# Nanobody substitutions against a cupin barrel protein

The target was Cupin 2 conserved barrel domain protein, from Hyphomicrobiales.

Target sequence: MSDTPNPLDLMVVAPNNTKVLCENERVRVLEFQAKAGDHIGLHEHPEMVVYVLQRGRRSFTDEDGTVTVSDPEVGTAFIRTGRTVHTEEVLEDFRGLLIEFKG

Starting nanobody, numbered sequentially along the chain: EVQLLESGGGEVQPGGSLRLSCAASGFTLSKSIMSWYRQAPGKQREWVSVITPKGLTNYAESVKGRFTISRDNAKNTLYLQMSSLRAEDTAVYYCAKLKRTTPYYSSPYWGQGTLVTVKP

A model of the two together, with the target as the first chain:
């Protein structure tokens, strides 16, 4: 019936770390920016491409408790296939584009 | 048929505590994304807290550290423990079963709501 913002949407969970750059019915492009020490609460992503603008180490904890560290170089583009749900600890200042696919 | 029945609302003094309950039927609560929302008079319904099937939780910034979402899977019941209540917490509180319709939106099944009034 009526649509309600997804409480696991990154824009809902961390509105001060995200900015919508463009959006249509098929894609949403976010700029994500965080400082060392930031904690990003539990959130989910659809399938997306990440493009790194400022390198910074980040630690992710998924729903199963698995911890993954990400530290790709500036200019790296990579795909996260499928839905992910995690918390995020920002260990070093990071900035990137998140190109989220809606379908 | 999905049914959600909230209870436990009432009047409370500032600084007080209440526990809200939501008895669920027609589905297995522990296999759903469950949430609490609230709606103050004249305001839009706002998200308060969420719990995932694996038991991970999150909270709106305005209630962090004061509210705790939990569930009892054997009783198929969701809870919201509220403490350090403030006048701005006055609202009708709704239990919701969420079905994700897009990555950004969900389609809630709502309960009837239970009124929480925190006296000024």
């Amino acid at each position: 019936m009526s649509d309600t913002p997804n409480p696991l949407d990154l824009m809902v969970v961390a509105p001060n770390n995200t900015k919508v750059l463009c959006e249509n019915e098929r894609v949403r492009v976010l700029e994500f920016q965080a400082k060392a020490g930031d904690h990003i609460g539990l959130h989910e992503h659809p399938e997306m491409v990440v493009y790194v603008l400022q390198r910074g180490r980040r630690s992710f904890t998924d729903e199963d408790g698995t911890v993954t560290v990400s530290d790709p170089e500036v200019g790296t583009a990579f795909i996260r296939t499928g839905r992910t749900v995690h918390t995020e600890e920002v260990l070093e200042d990071f900035r990137g584009l998140l190109i989220e696919f809606k379908g | 048929e999905v049914q959600l029945l909230e209870s436990g609302g009432g009047e409370v003094q500032p600084g007080g505590s209440l526990r809200l309950s939501c008895a669920a039927s027609g589905f297995t609560l522990s296999k759903s994304i469950m949430s609490w929302y609230r709606q103050a008079p004249g305001k839009q319904r706002e998200w308060v807290s969420v719990i995932t099937p694996k038991g991970l939780t999150n909270y709106a910034e305005s209630v962090k550290g004061r509210f705790t979402i939990s569930r009892d899977n054997a009783k198929n019941t969701l809870y919201l423990q509220m403490s350090s209540l403030r006048a701005e917490d006055t609202a009708v509180y709704y239990c919701a079963k969420l079905k994700r319709t897009t990555p950004y939106y969900s389609s809630p099944y709502w309960g009837q709501g239970t009124l929480v009034t925190v006296k000024p």

All structures and binding outcomes described here were computed, not measured.

## Trial 1: Pro103→Val

In the nanobody's CDR3, Pro103 rested against target Pro46 and hydrogen-bonded through its backbone to target Asn6. Valine weakened the modelled interaction, so the starting sequence remained the working design. The variant could not be placed reliably on the target; proline's rigid ring may have helped shape the loop.

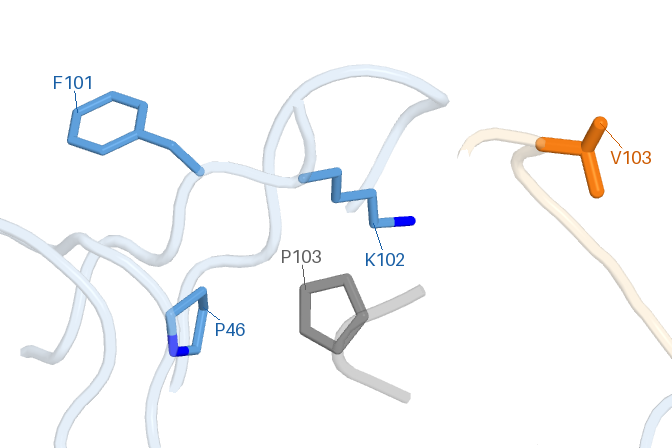
Pro103→Val overlaid on the earlier pose, with the old side chain gray, the new one orange, and target Pro46, Phe101 and Lys102 blue. Throughout, dashed lines are the polar contacts of just the one model drawn; a bond that most other predictions lack is treated as absent in the text.

## Trial 2: Pro108→His

Further along CDR3, Pro108 touched target Thr4. With histidine there, the modelled interaction became weaker. No dependable pose emerged, but a larger, polar ring may have fitted poorly.

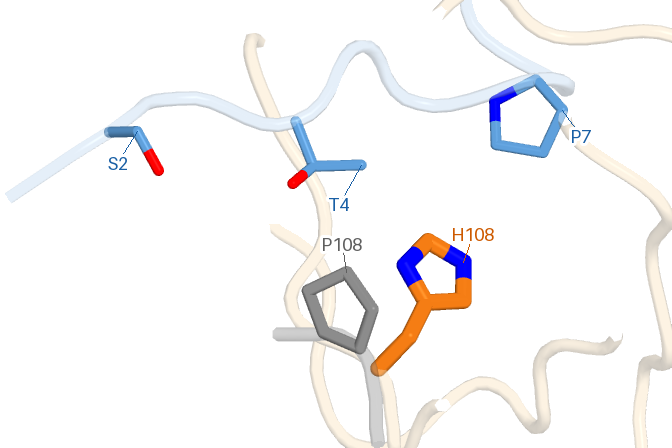
Pro108→His beside target Ser2, Thr4 and Pro7.

## Trial 3: Thr52→Trp

Thr52 in CDR2 hydrogen-bonded to target Glu63. Tryptophan gave a weaker modelled interaction. Its contacts were uncertain, though the bulky indole probably could not stand in for a small hydroxyl.

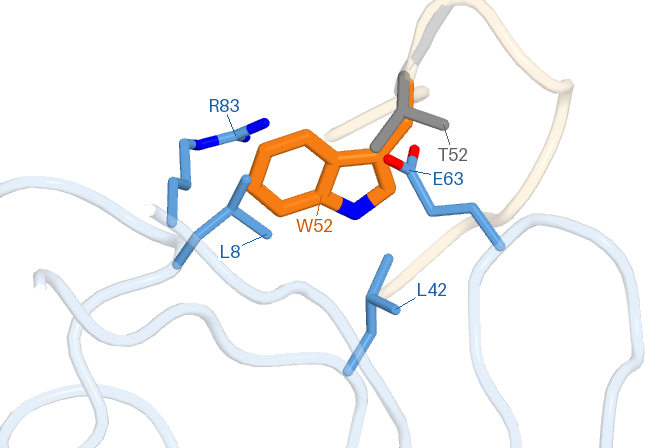
Thr52→Trp overlaid on the earlier pose, near target Leu8, Leu42 and Glu63.

## Trial 4: Leu56→Phe

Leu56, also in CDR2, lay against target Leu42 and Glu63. The modelled interaction was far weaker with phenylalanine. The binding arrangement was unresolved, and there may have been too little room for an aromatic ring.

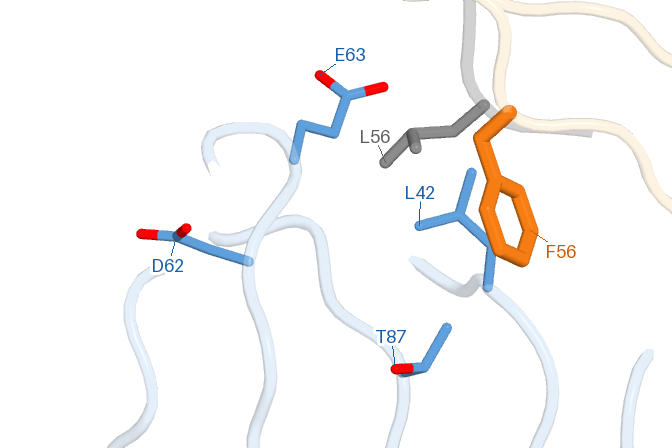
Leu56→Phe beside target Leu42, Asp62 and Glu63.

## Trial 5: Leu56→His and Tyr104→Glu

This trial changed Leu56, beside target Leu42 and Glu63, together with Tyr104 in CDR3. The tyrosine contacted target Arg28, Glu100 and Lys102, hydrogen-bonded to that glutamate, and shared a backbone hydrogen bond with target Asn6. The pair weakened the modelled interaction greatly and left no trustworthy pose. Losing the ring and bringing an acid near target Glu100 could have hurt, but neither substitution was tested alone.

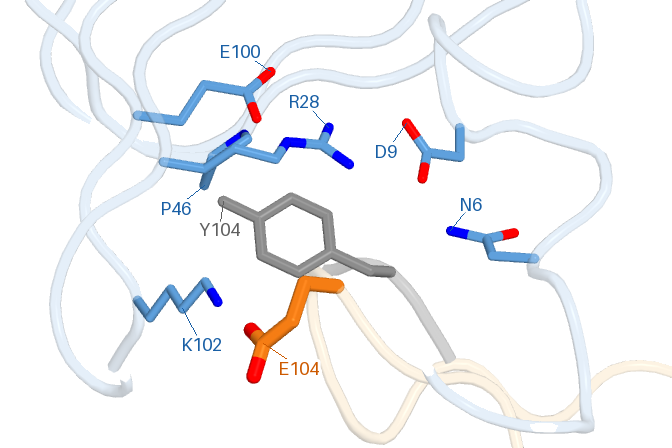
Tyr104→Glu among target Asn6, Arg28, Glu100 and Lys102.

## Trial 6: Thr52→Arg

Arginine replaced the CDR2 threonine that bonded to target Glu63. The modelled interaction weakened, and the nanobody's placement was uncertain. Although its charge complemented the glutamate, arginine was perhaps too large, like tryptophan.

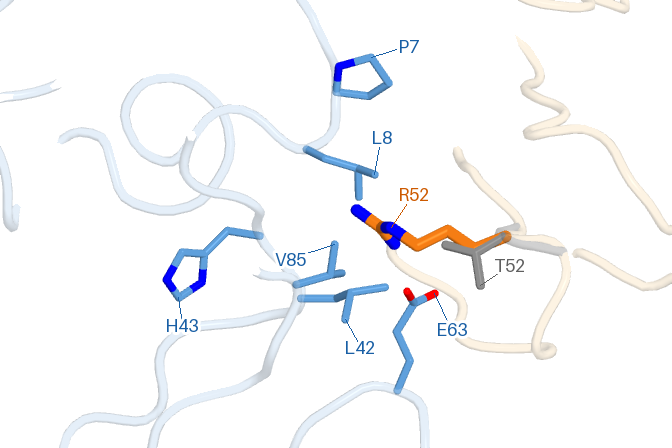
Thr52→Arg overlaid on the earlier pose, near target Leu8, Leu42 and Glu63.

## Trial 7: Leu56→Gly

Glycine removed the CDR2 side chain lying against target Leu42 and Glu63. The modelled interaction became far stronger, and this variant became the working design.

Gly56 only grazed those two residues. Elsewhere, nanobody Thr101 settled against target Asp3, while framework Tyr37 lost its contact with target Thr4. Given the phenylalanine result, leucine had probably crowded the site, though glycine might also have allowed a more favorable backbone turn.

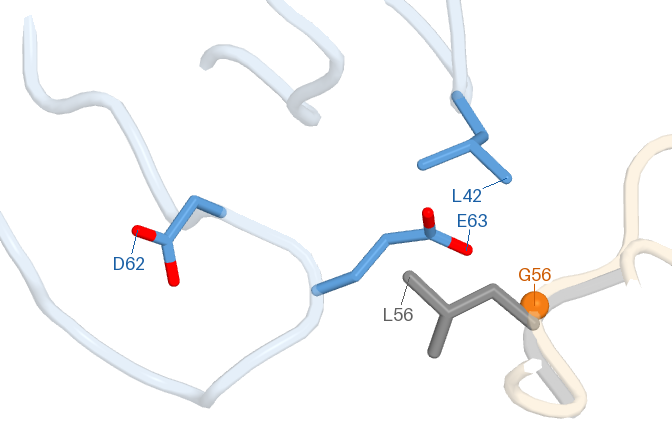
Leu56→Gly beside target Leu42, Asp62 and Glu63.

## Trial 8: Ile33→Tyr

Ile33 in CDR1 made only glancing contact with target Leu8. Against the new working design, tyrosine made the modelled interaction much weaker. No reliable pose was available to explain this, but light contact need not have meant spare room.

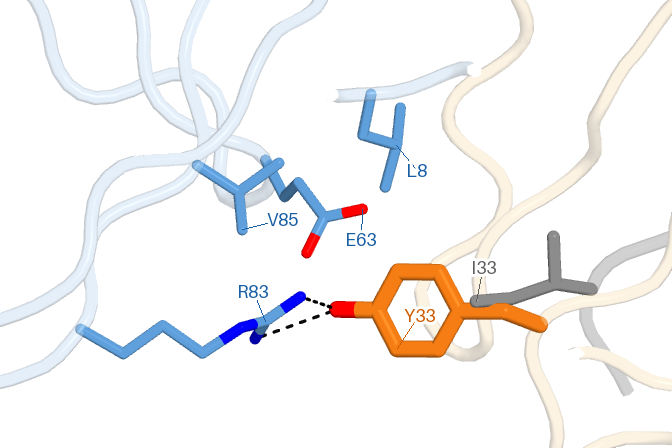
Ile33→Tyr near target Leu8, Glu63 and Arg83.

## Trial 9: Tyr104→Val and Pro108→Arg

Within CDR3, Tyr104 lay against target Arg28, Glu100 and Lys102, and Pro108 against target Thr4. A far weaker modelled interaction followed their joint replacement, with no clear binding arrangement. Valine lacked tyrosine's reach and hydroxyl, and arginine lacked proline's rigidity, so either or both could have been responsible.

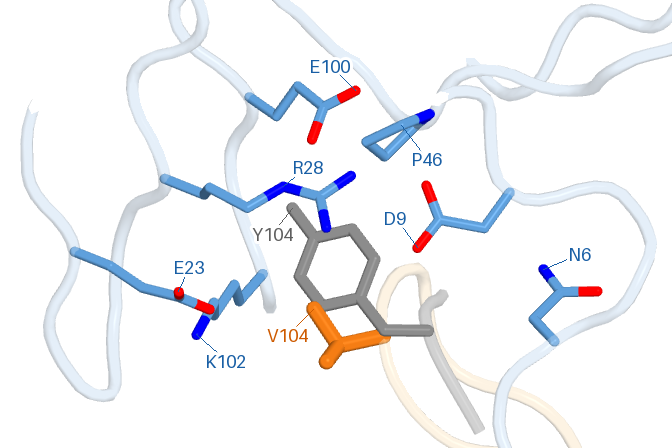
Tyr104→Val among target Arg28, Pro46, Glu100 and Lys102.

## Trial 10: Thr101→Ser and Tyr105→Arg

In CDR3, Thr101 touched and hydrogen-bonded to target Asp3, while Tyr105 lay along target Asp3 and Pro5. The modelled interaction was essentially unchanged, and neither substitution was kept.

Ser101 preserved the hydrogen bond. Arg105 ran along target Asp3, Thr4 and Pro5 and bonded to the aspartate's backbone. The new side chains may simply have done much the same work as the old.

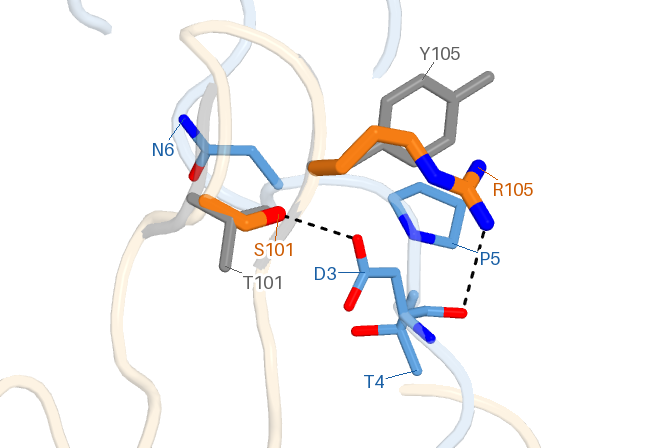
Thr101→Ser and Tyr105→Arg along target Asp3 to Asn6.

## Trial 11: Thr52→Ala

In the working design, Thr52 touched target Leu8 as well as bonding to target Glu63. Trimming it to alanine sharply weakened the modelled interaction.

The nanobody shifted, and Ala52 met target Leu42. Despite some new contacts, nanobody Lys54 and Arg100 lost their salt bridges to target Asp64 and Glu44 respectively, and nanobody Asn58 lost its bond to the target's Leu42 backbone. With both larger and smaller replacements disfavored, threonine's compact shape and hydroxyl appeared to hold CDR2 in register.

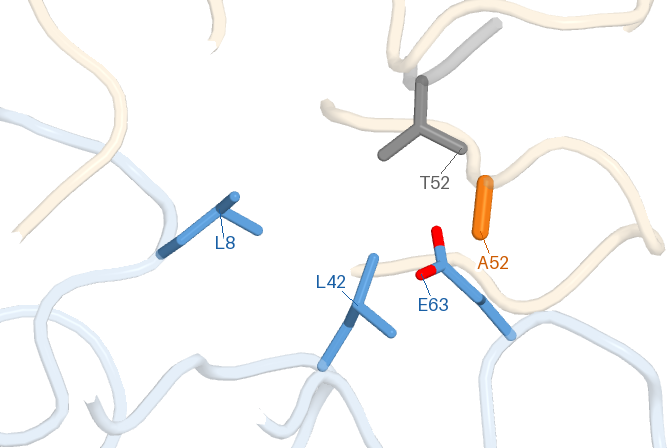
Thr52→Ala beside target Leu8, Leu42 and Glu63.

## Trial 12: Leu98→Tyr

Leu98 in CDR3 made a nonpolar contact with target Pro7. Tyrosine left the modelled interaction weaker. It kept that contact and both touched and hydrogen-bonded to target Asn6, while nanobody Pro103 and Tyr104 also gained contacts. These additions did not explain the decline.

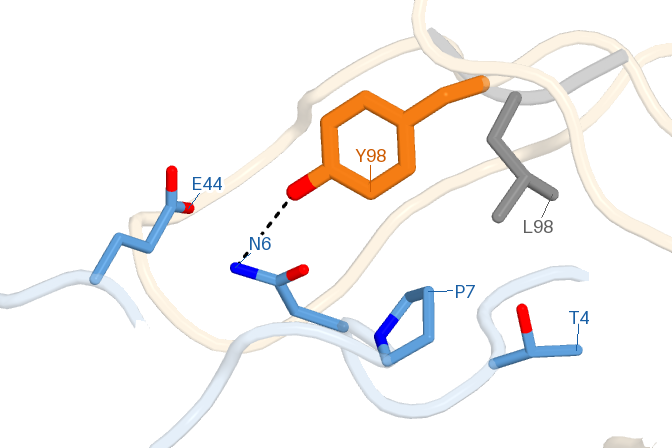
Leu98→Tyr near target Asn6 and Pro7.

## Trial 13: Asn58→His

Asn58 in CDR2 hydrogen-bonded to the backbone of target Leu42. With histidine, the modelled interaction was far weaker and the pose indeterminate. A bond to backbone needs precise geometry, which the ring may have been unable to reproduce.

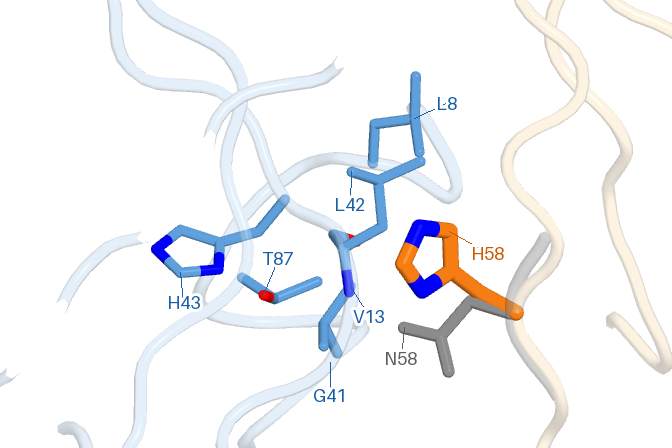
Asn58→His overlaid on the earlier pose, near target Gly41, Leu42 and His43.

## Trial 14: Ser106→Asn

Ser106 in CDR3 formed a backbone-to-backbone hydrogen bond with target Thr4. Asparagine strengthened the modelled interaction and entered the working design. The bond persisted, and the longer side chain reached target Asn6, a plausible source of the gain.

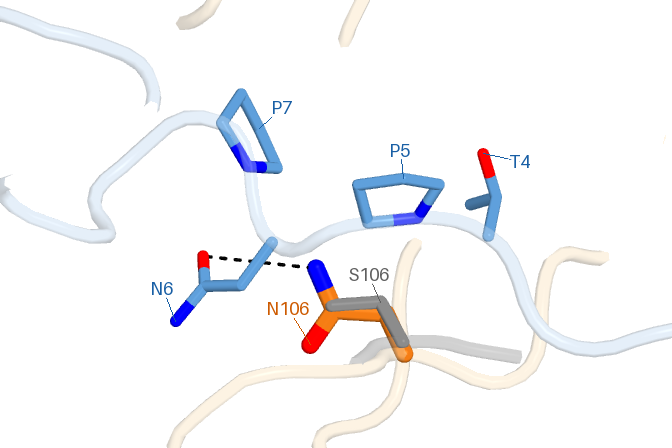
Ser106→Asn along target Thr4 to Pro7.

## Trial 15: Tyr105→Arg and Asn106→Val

Tyr105 in CDR3 now covered target Asp3, Thr4 and Pro5, while its neighbor Asn106 bonded to target Thr4 and touched target Asn6. Replacing both made the modelled interaction stronger, and both substitutions were carried forward.

Arg105 covered the same residues, adding a salt bridge to target Asp3 and a hydrogen bond to its backbone. Val106 retained the backbone bond and nestled against target Thr4, Asn6 and Pro7. Framework Trp110 also met target Met1. Charge pairing and valine's preference for an extended backbone could both have helped. Arg105 had brought no gain alongside Ser101, but no trial isolated either substitution.

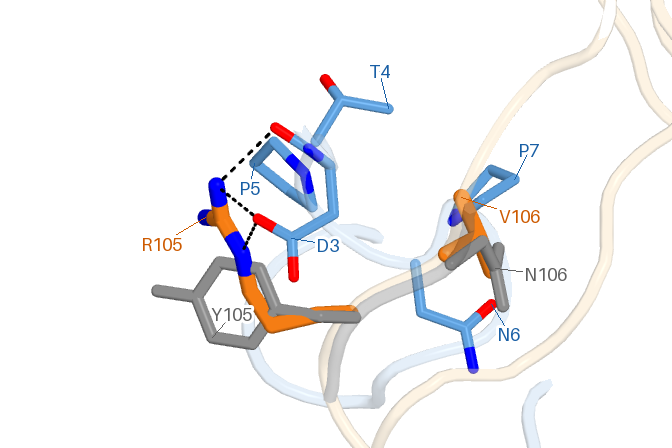
Tyr105→Arg and Asn106→Val along target Asp3 to Pro7.

## Trial 16: Leu98→Glu

Glutamate replaced the CDR3 leucine resting on target Pro7. The result was a much weaker modelled interaction. Glu98 still touched the proline, so the likely cost was burying a charge against a nonpolar ring.

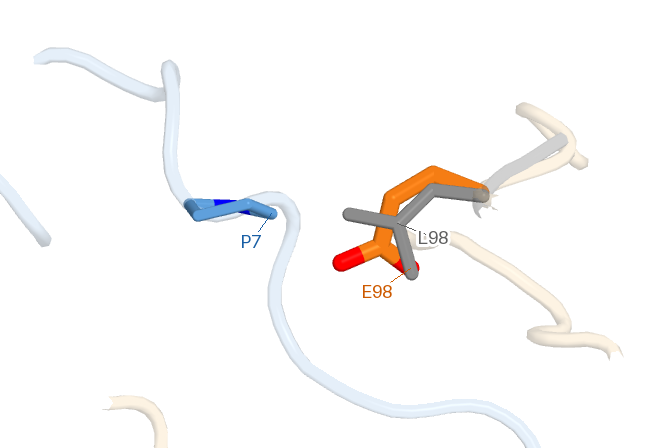
Leu98→Glu beside target Pro7.

## Trial 17: Thr101→Val

Thr101 in CDR3 hydrogen-bonded to target Asp3. The modelled interaction held about steady with valine, and threonine stayed in the working design. Val101 merely brushed the aspartate, and framework Trp110 lost contact with target Met1, suggesting that neither the bond nor that contact mattered much.

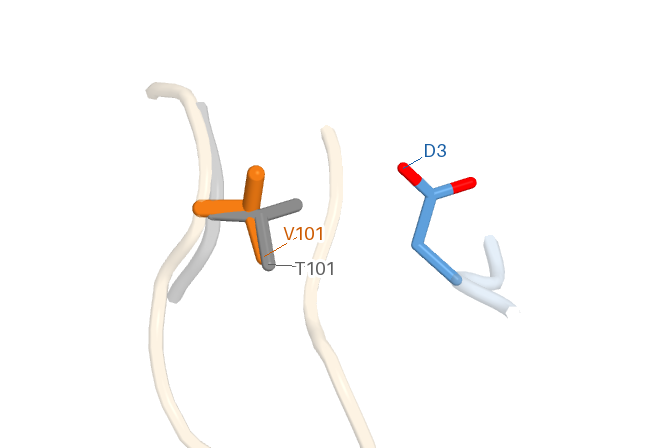
Thr101→Val beside target Asp3.

## Trial 18: Tyr104→Lys

Tyr104 in CDR3 sat among target Asp9, Arg28, Pro46, Glu100 and Lys102, hydrogen-bonding to the glutamate. Lysine weakened the modelled interaction and was not kept.

Lys104 retained the backbone bond to target Asn6 and formed a salt bridge with target Glu23, but gave up the ring's contacts and brought positive charge near target Arg28. Framework Trp110 again parted from target Met1. The salt bridge apparently could not offset the lost packing and the repulsion.

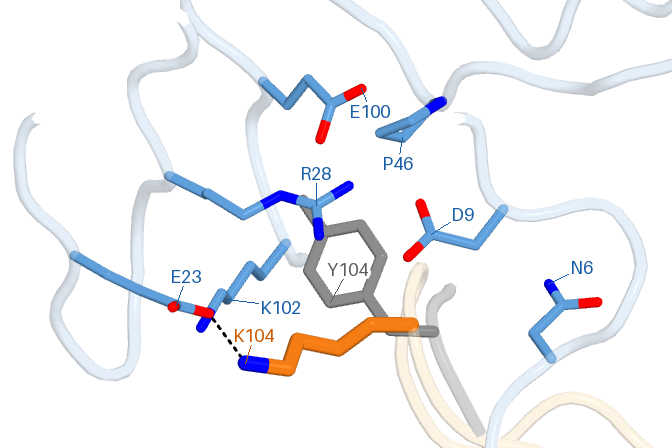
Tyr104→Lys among target Glu23, Arg28, Glu100 and Lys102.

## Final design: Leu56→Gly, Tyr105→Arg and Ser106→Val

The working design from trial 15 ranked best overall. Its interface was confidently predicted, and its modelled interaction was far stronger than that of the start.

Final sequence: EVQLLESGGGEVQPGGSLRLSCAASGFTLSKSIMSWYRQAPGKQREWVSVITPKGGTNYAESVKGRFTISRDNAKNTLYLQMSSLRAEDTAVYYCAKLKRTTPYRVSPYWGQGTLVTVKP

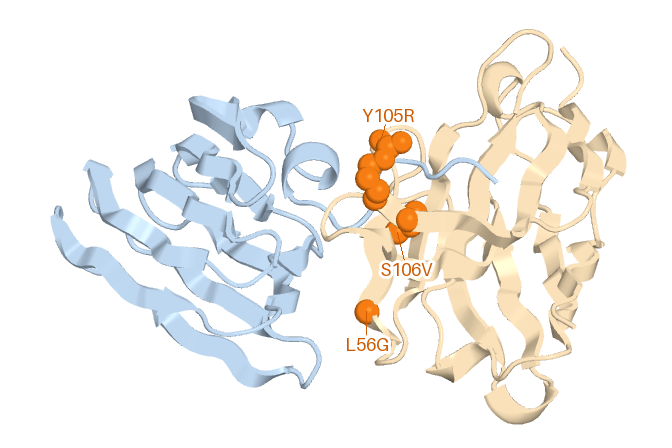
The final complex, with the target pale blue, the nanobody pale orange and the side chains that differ from the start as orange spheres.

## What the predictions favored

The predictions favored a CDR3 that followed the target's N-terminal loop, with backbone hydrogen bonds from nanobody positions 103, 104 and 106. Proline was preferred at 103 and 108, tyrosine at 104, and arginine at 105 in combination with valine at 106. Target Pro7 was met by the nanobody's hydrophobic Trp47, Val50, Leu98 and Val106. Nanobody position 101 tolerated other small side chains.

In CDR2, they favored glycine at 56 and compact hydrogen-bonding residues nearby: Thr52 for target Glu63, and Asn58 for the backbone of target Leu42. Nanobody Lys54 and Arg100 supplied salt bridges but were never varied.

The changes to avoid, by these predictions, were bulkier side chains at nanobody positions 33, 52, 56 and 58, loss of the hydroxyl at 52, an acid or a large aromatic at 98, and replacement of Tyr104 or either interface proline.